# Designing a minibinder against ribosomal RNA large subunit methyltransferase H

The target is ribosomal RNA large subunit methyltransferase H.

Target sequence: MIRINLITVGKLKEKYWRDAAAEYSKRLGAFCKLEIVELNESRLSDSPSEKEIAAALENEAKAMKGYTDIKGAYNIAMCIEGKQLSSEKLSKKLSECGLNGFSTVNFIIGSSFGIAPEIKAKADLRLSMSEMTFPHQLARIMLLEQVYRAFQISANTRYHK

Starting binder sequence: SEKKEEMKKALKEYVEEAKKNGSDDEKNEEAFKEFMRFMQEKDMLNPEMIPEFIEILPDLLFK

The structures and effects described here are computed predictions, and none has been verified by measurement.

Mutant 1. For P to I at position 51 and F to M at position 53, predicted binding is much higher than for the starting binder. Both sit in the binder's third helix. P51 touches target Y24 and R27, whereas I51 lies against target A20, E23 and Y24. M53 keeps the contact with target W17, which binder I50 now joins. Isoleucine may cover this helical face better than proline, though either swap could drive the gain. This mutant becomes the current lead.

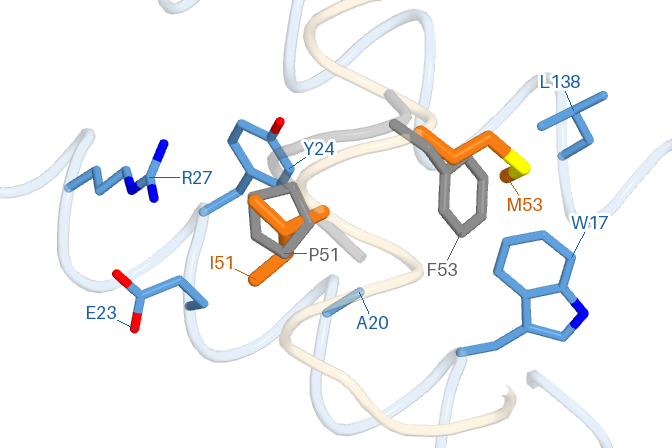
The swaps at positions 51 and 53 near target W17, A20, E23, Y24 and R27, with old side chains gray, new ones orange and target residues blue. Each close-up shows one of several predicted models, with close polar atoms joined by dashes; only those that persist from model to model count as bonds in the text.

Mutant 2. What is modeled here is Y to V at position 14 with L to W at position 45, and the pair appears to impair binding. In the first helix, V14 gives up a faint contact with target F134, P135 and L138. In a loop, W45 extends leucine's contact with target Y16 to W17, but binder F32 and M53 lose W17, and M36 loses Y16. The bulky indole may be displacing its neighbors. Neither swap is kept.

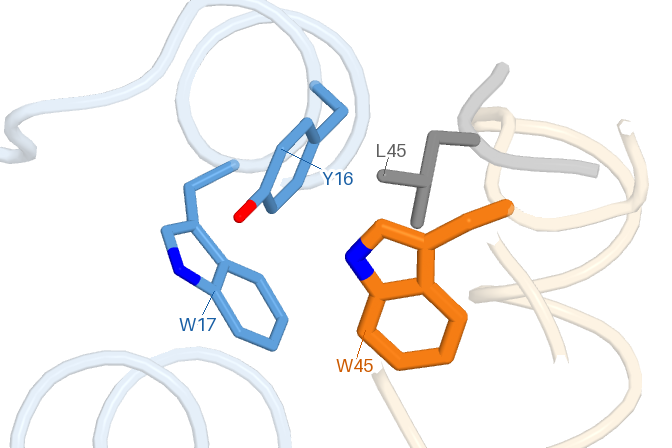
L to W at position 45, beside target Y16 and W17.

Mutant 3. With F to Y at position 32 and L to K at position 45, predicted affinity seems lower than the current lead's. Y32, in the second helix, stays against target P135 and L138 and now hydrogen bonds to W17. K45 lets go of target Y16, and binder D25 and N28 lose their hydrogen bonds to target T133. Both swaps bring polar groups to hydrophobic contacts, which may cost more than the new bond returns. The lead stands.

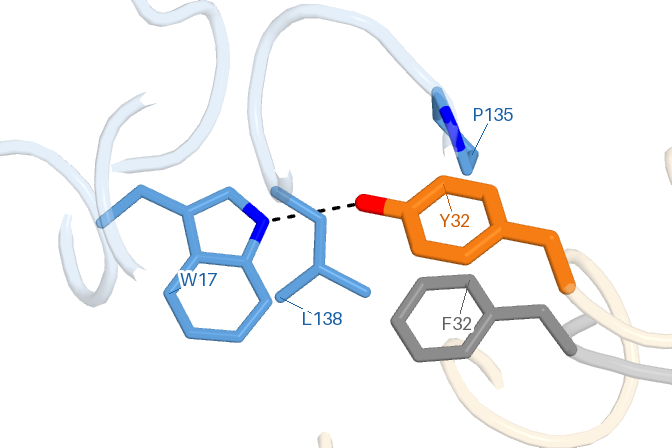
F to Y at position 32, with target W17, P135 and L138.

Mutant 4. For A to V at position 18, I to V at position 51 and L to Y at position 61, predicted binding is steady. V18 loses target M132, V51 keeps target E23 and Y24 but not A20, and Y61 keeps target F134 but not M132. Binder L57 picks up F134, perhaps compensating. The hydrogen bonds to target T133 also vanish, which suggests they are dispensable. The swaps are not carried forward.

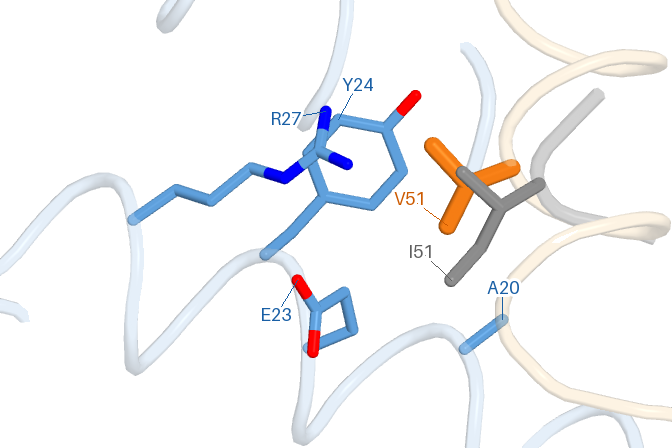
I to V at position 51, facing target A20, E23, Y24 and R27.

Mutant 5. Modeled on its own, F to I at position 32 appears to impair binding. The phenyl ring spans target W17, P135 and L138, while isoleucine reaches only the first two, and the bonds to target T133 are lost. Hydrophobicity alone is evidently not enough, and the site probably needs the ring's reach and flat shape. F32 stays.

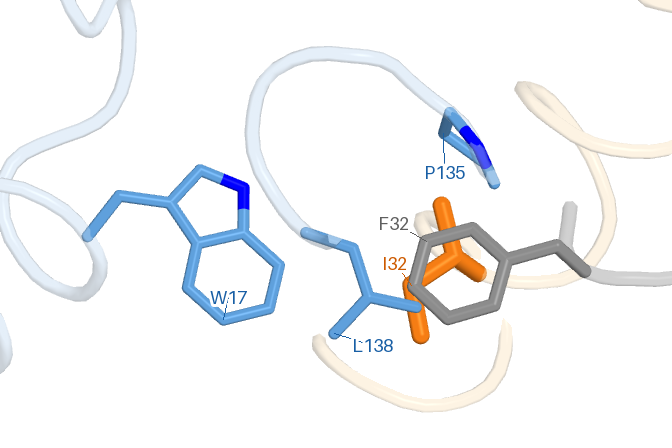
F to I at position 32, with target W17, P135 and L138.

Mutant 6. With S to T at position 23, D to Y at position 24 and L to F at position 45, predicted affinity is far below the current lead's. All three lie in binder loops. The serine and aspartate only graze the target around T133. The new threonine brushes target M132, the tyrosine rests on target F134 and P135, and F45 keeps target Y16. The T133 bonds break, but they also do in mutant 4, so the contacts leave this large drop unexplained. The lead is unchanged.

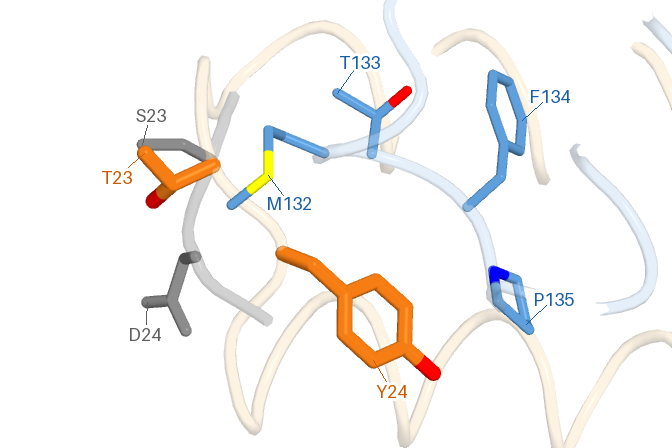
The swaps at positions 23 and 24 by target M132, T133, F134 and P135, with the old binder laid onto the new pose.

Mutant 7. For K to D at position 19, I to E at position 54 and D to Q at position 59, predicted binding is much lower. The mutant cannot be placed reliably on the target, so only the old contacts offer clues. K19 skims target M132, D59 forms a salt bridge with target R149, and I54 nestles among target Y24, I141, M142 and E145. A carboxylate in that largely hydrophobic site, next to another glutamate, is a plausible cause. All three swaps are dropped.

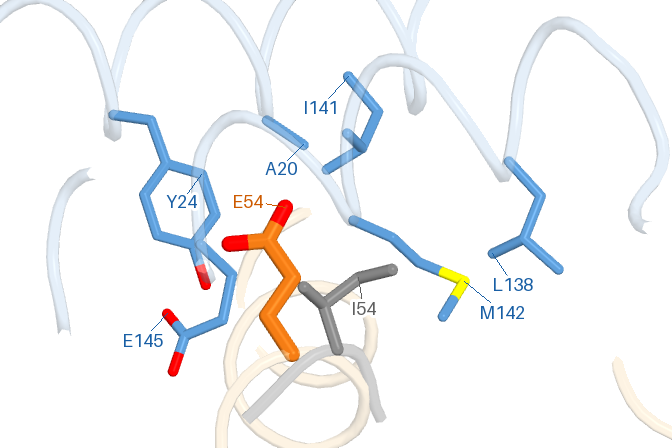
I to E at position 54, laid onto the earlier design's pose among target Y24, I141, M142 and E145.

Mutant 8. This model combines S to R at position 23, I to K at position 50 and E to M at position 55, which appear to impair binding severely. No dependable binding arrangement emerges. In the lead, S23 is peripheral, I50 rests against target Y16 and W17, and E55 forms a salt bridge with target R27. Putting a charge against the two aromatics could be costly, as could losing the bridge, and this mutant cannot separate them. The lead stands.

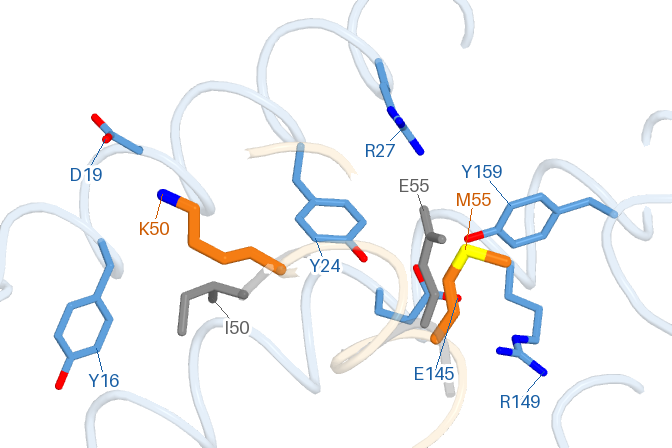
The swaps at positions 50 and 55, with target Y16, D19, Y24, R27, E145, R149 and Y159.

Mutant 9. The mutant with E to I at position 55 seems to match the current lead in predicted affinity. The salt bridge to target R27 goes, the backbone hydrogen bond to target R149 remains, and I55 meets target Y159. The bridge therefore looks replaceable, which shifts suspicion in mutant 8 toward the lysine at position 50. With no gain, E55 is retained.

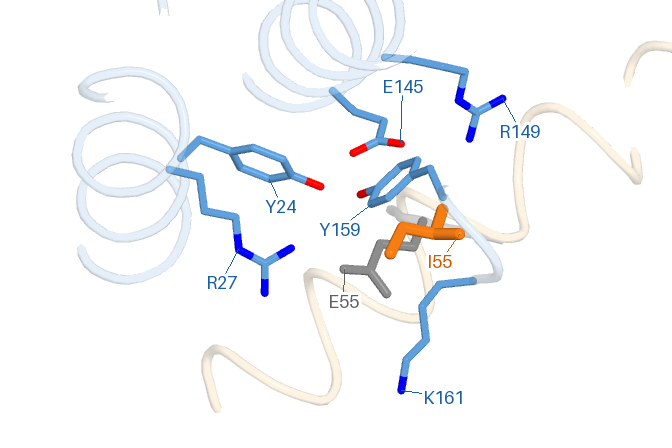
E to I at position 55, near target R27, E145, R149 and Y159.

Mutant 10. For A to S at position 18, D to L at position 59 and F to D at position 62, predicted binding holds steady. S18 touches target M132 as alanine does. L59 gives up the salt bridge to target R149, D62 gives up phenylalanine's contact with target M129, and binder P58 slips off R149. These contacts near the binder's C terminus seem to contribute little. The lead does not change.

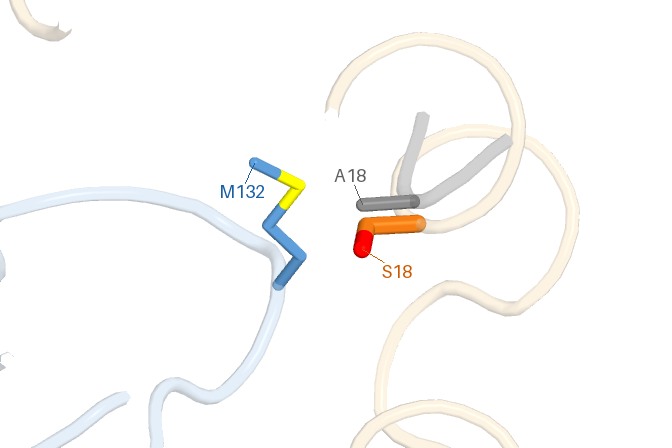
A to S at position 18, next to target M132.

Mutant 11. What is modeled is M to T at position 36 with L to E at position 45, and together they appear to impair binding greatly. Both original residues lean on target Y16. The shorter T36 hardly reaches it, while E45 stays in contact but brings a charge to the ring. Binder L57 also loses target L138. Poorer hydrophobic cover for Y16 is a likely explanation. Both swaps are discarded.

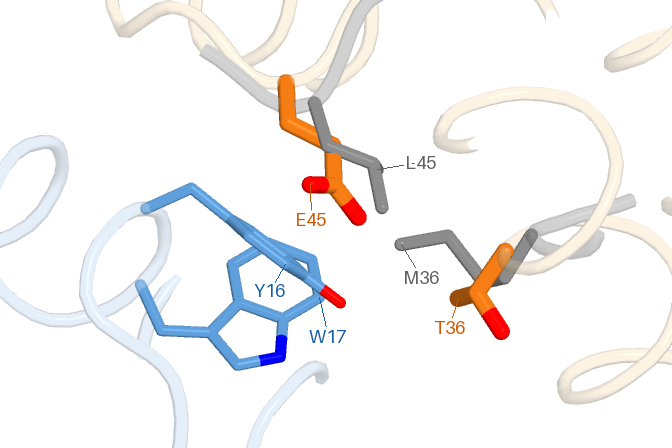
The swaps at positions 36 and 45, beside target Y16 and W17.

Mutant 12. With L to F at position 45 and D to S at position 59, predicted affinity seems lower than the current lead's. F45 touches target Y16 just as leucine does, and S59 loses the salt bridge to target R149. Mutant 10 tolerates losing that bridge, so the phenylalanine may fit poorly, although the contacts do not show how. Neither swap is kept.

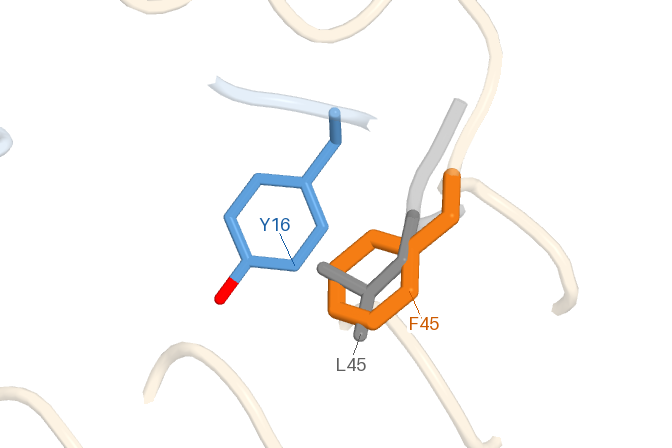
L to F at position 45, against target Y16.

Mutant 13. For I to K at position 54 and E to Q at position 55, predicted binding is much lower, and the model finds no trustworthy placement. The swaps remove isoleucine from its site by target I141 and M142, along with the charge that pairs with target R27. Since mutant 9 manages without that pairing, lysine is the likelier cause. Read with mutant 7, this suggests position 54 rejects either charge. The lead stands.

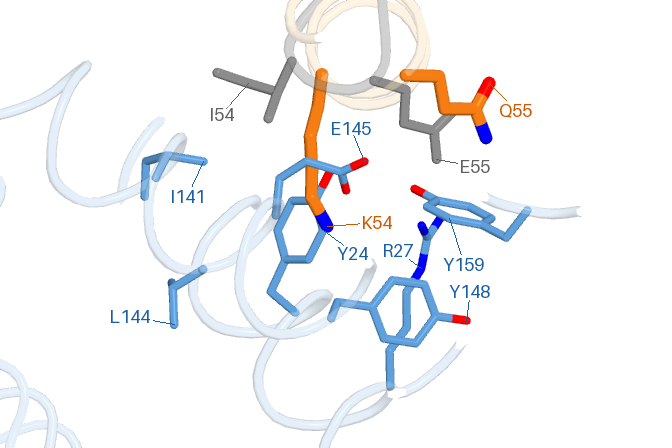
The swaps at positions 54 and 55, laid onto the earlier design's pose near target Y24, R27, I141, E145 and Y159.

Mutant 14. The single swap modeled here, P to L at position 58, appears to enhance binding. Proline touches only target R149, while leucine reaches target M142, E145, Q146 and R149. Binder M53 gains target L138, though I51 loses target A20 and I54 loses target Y24. Leucine probably fills space along the target helix, and it restores a backbone NH that may steady the binder's third helix. This mutant becomes the current lead.

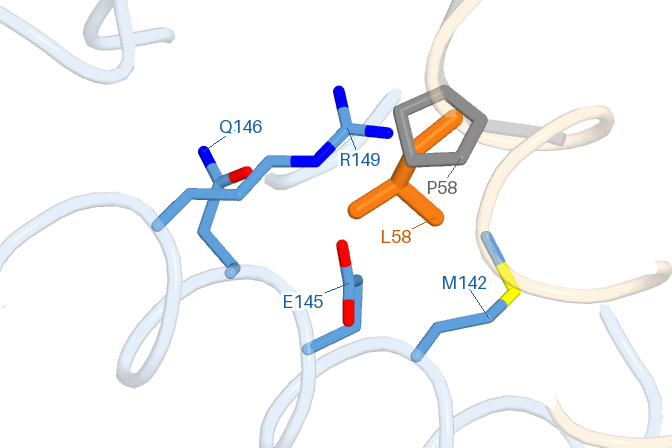
L replacing P at position 58, with target M142, E145, Q146 and R149.

Mutant 15. With F to K at position 32, predicted affinity falls far below the current lead's. Lysine keeps target P135 and touches F134, but abandons W17 and L138, and the bonds to target T133 are lost. A flexible, charged chain seems an even poorer substitute than isoleucine for a ring in this hydrophobic patch. F32 stays.

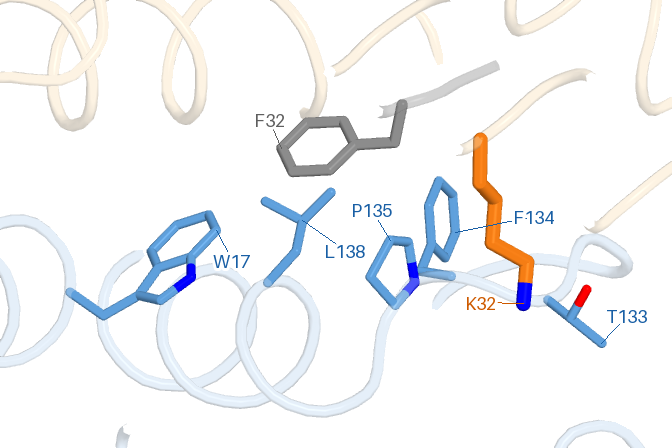
F to K at position 32, among target W17, T133, F134, P135 and L138.

Mutant 16. For K to L at position 19, S to E at position 23 and D to E at position 24, predicted binding is about the same. L19 keeps lysine's contact with target M132. E23 settles against target I80 and T133, while E24 loses aspartate's light touch on T133. Binder Y14 replaces L61 at target M132. These shifts at the rim seem to matter little, and the swaps are not adopted.

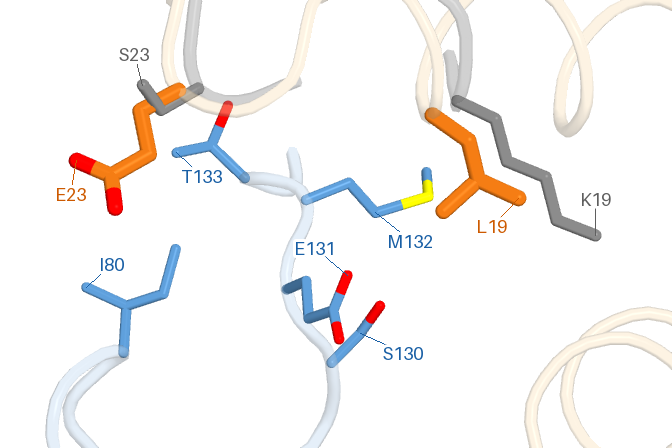
The swaps at positions 19 and 23, near target I80, M132 and T133.

Mutant 17. This model carries A to M at position 18, E to L at position 52 and I to V at position 54, which together appear to enhance binding. Where alanine only brushes target M132, M18 lies against both M132 and F134. V54 retains target I141, M142 and E145, and position 52 has no lasting target contact with either residue. Binder Y14, M36 and P47 gain target F134, W17 and A20 respectively, while the T133 bonds disappear. Added hydrophobic contact may explain the gain, but no swap is isolated. All three are kept.

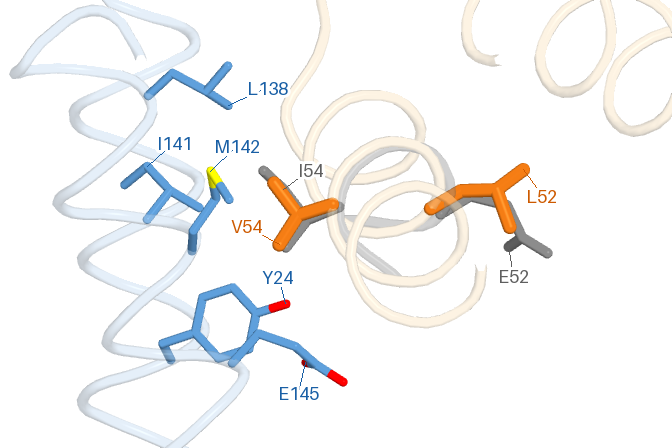
The swaps at positions 52 and 54, with target Y24, L138, I141, M142 and E145.

The best design overall is mutant 17, which also carries the swaps of mutants 1 and 14. It has a confidently modeled interface and is predicted to bind far better than the starting binder.

Final binder sequence: SEKKEEMKKALKEYVEEMKKNGSDDEKNEEAFKEFMRFMQEKDMLNPEMIILMVEILLDLLFK

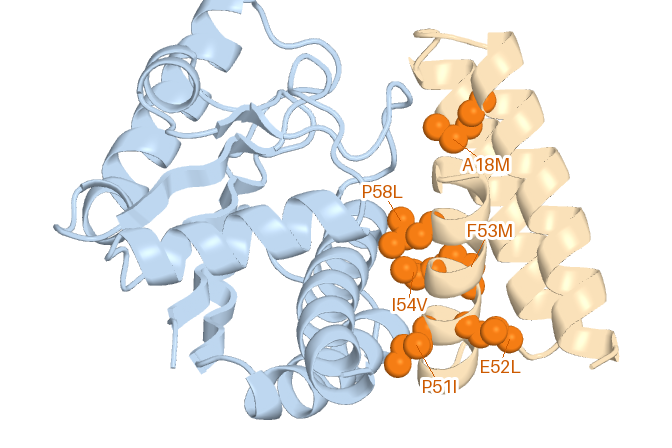
The final complex, with the target pale blue, the binder pale orange and side chains that differ from the start as orange spheres.

The predictions favor broad hydrophobic coverage of this target. Binder position 32 does best with phenylalanine, bridging target W17, P135 and L138. Around target Y16 and W17, the favored set is M36, L45, I50 and M53. Every mutant that makes position 45 aromatic or charged fares worse, though always alongside other swaps.

Along the binder's third helix, the models favor aliphatic side chains: isoleucine at 51 against target A20, E23 and Y24, valine or isoleucine at 54 against target I141 and M142, and leucine at 58 against target M142, Q146 and R149. Binder L57 sits on target F134, L138 and M142 but is never varied. Methionine at 18 may add useful cover for target M132 and F134.

The salt bridges to target R27 and R149 and the hydrogen bonds to target T133 each look optional. The predictions argue against charge at binder positions 32, 45, 50 and 54, against keeping proline at 58, and probably against a short polar residue at 36.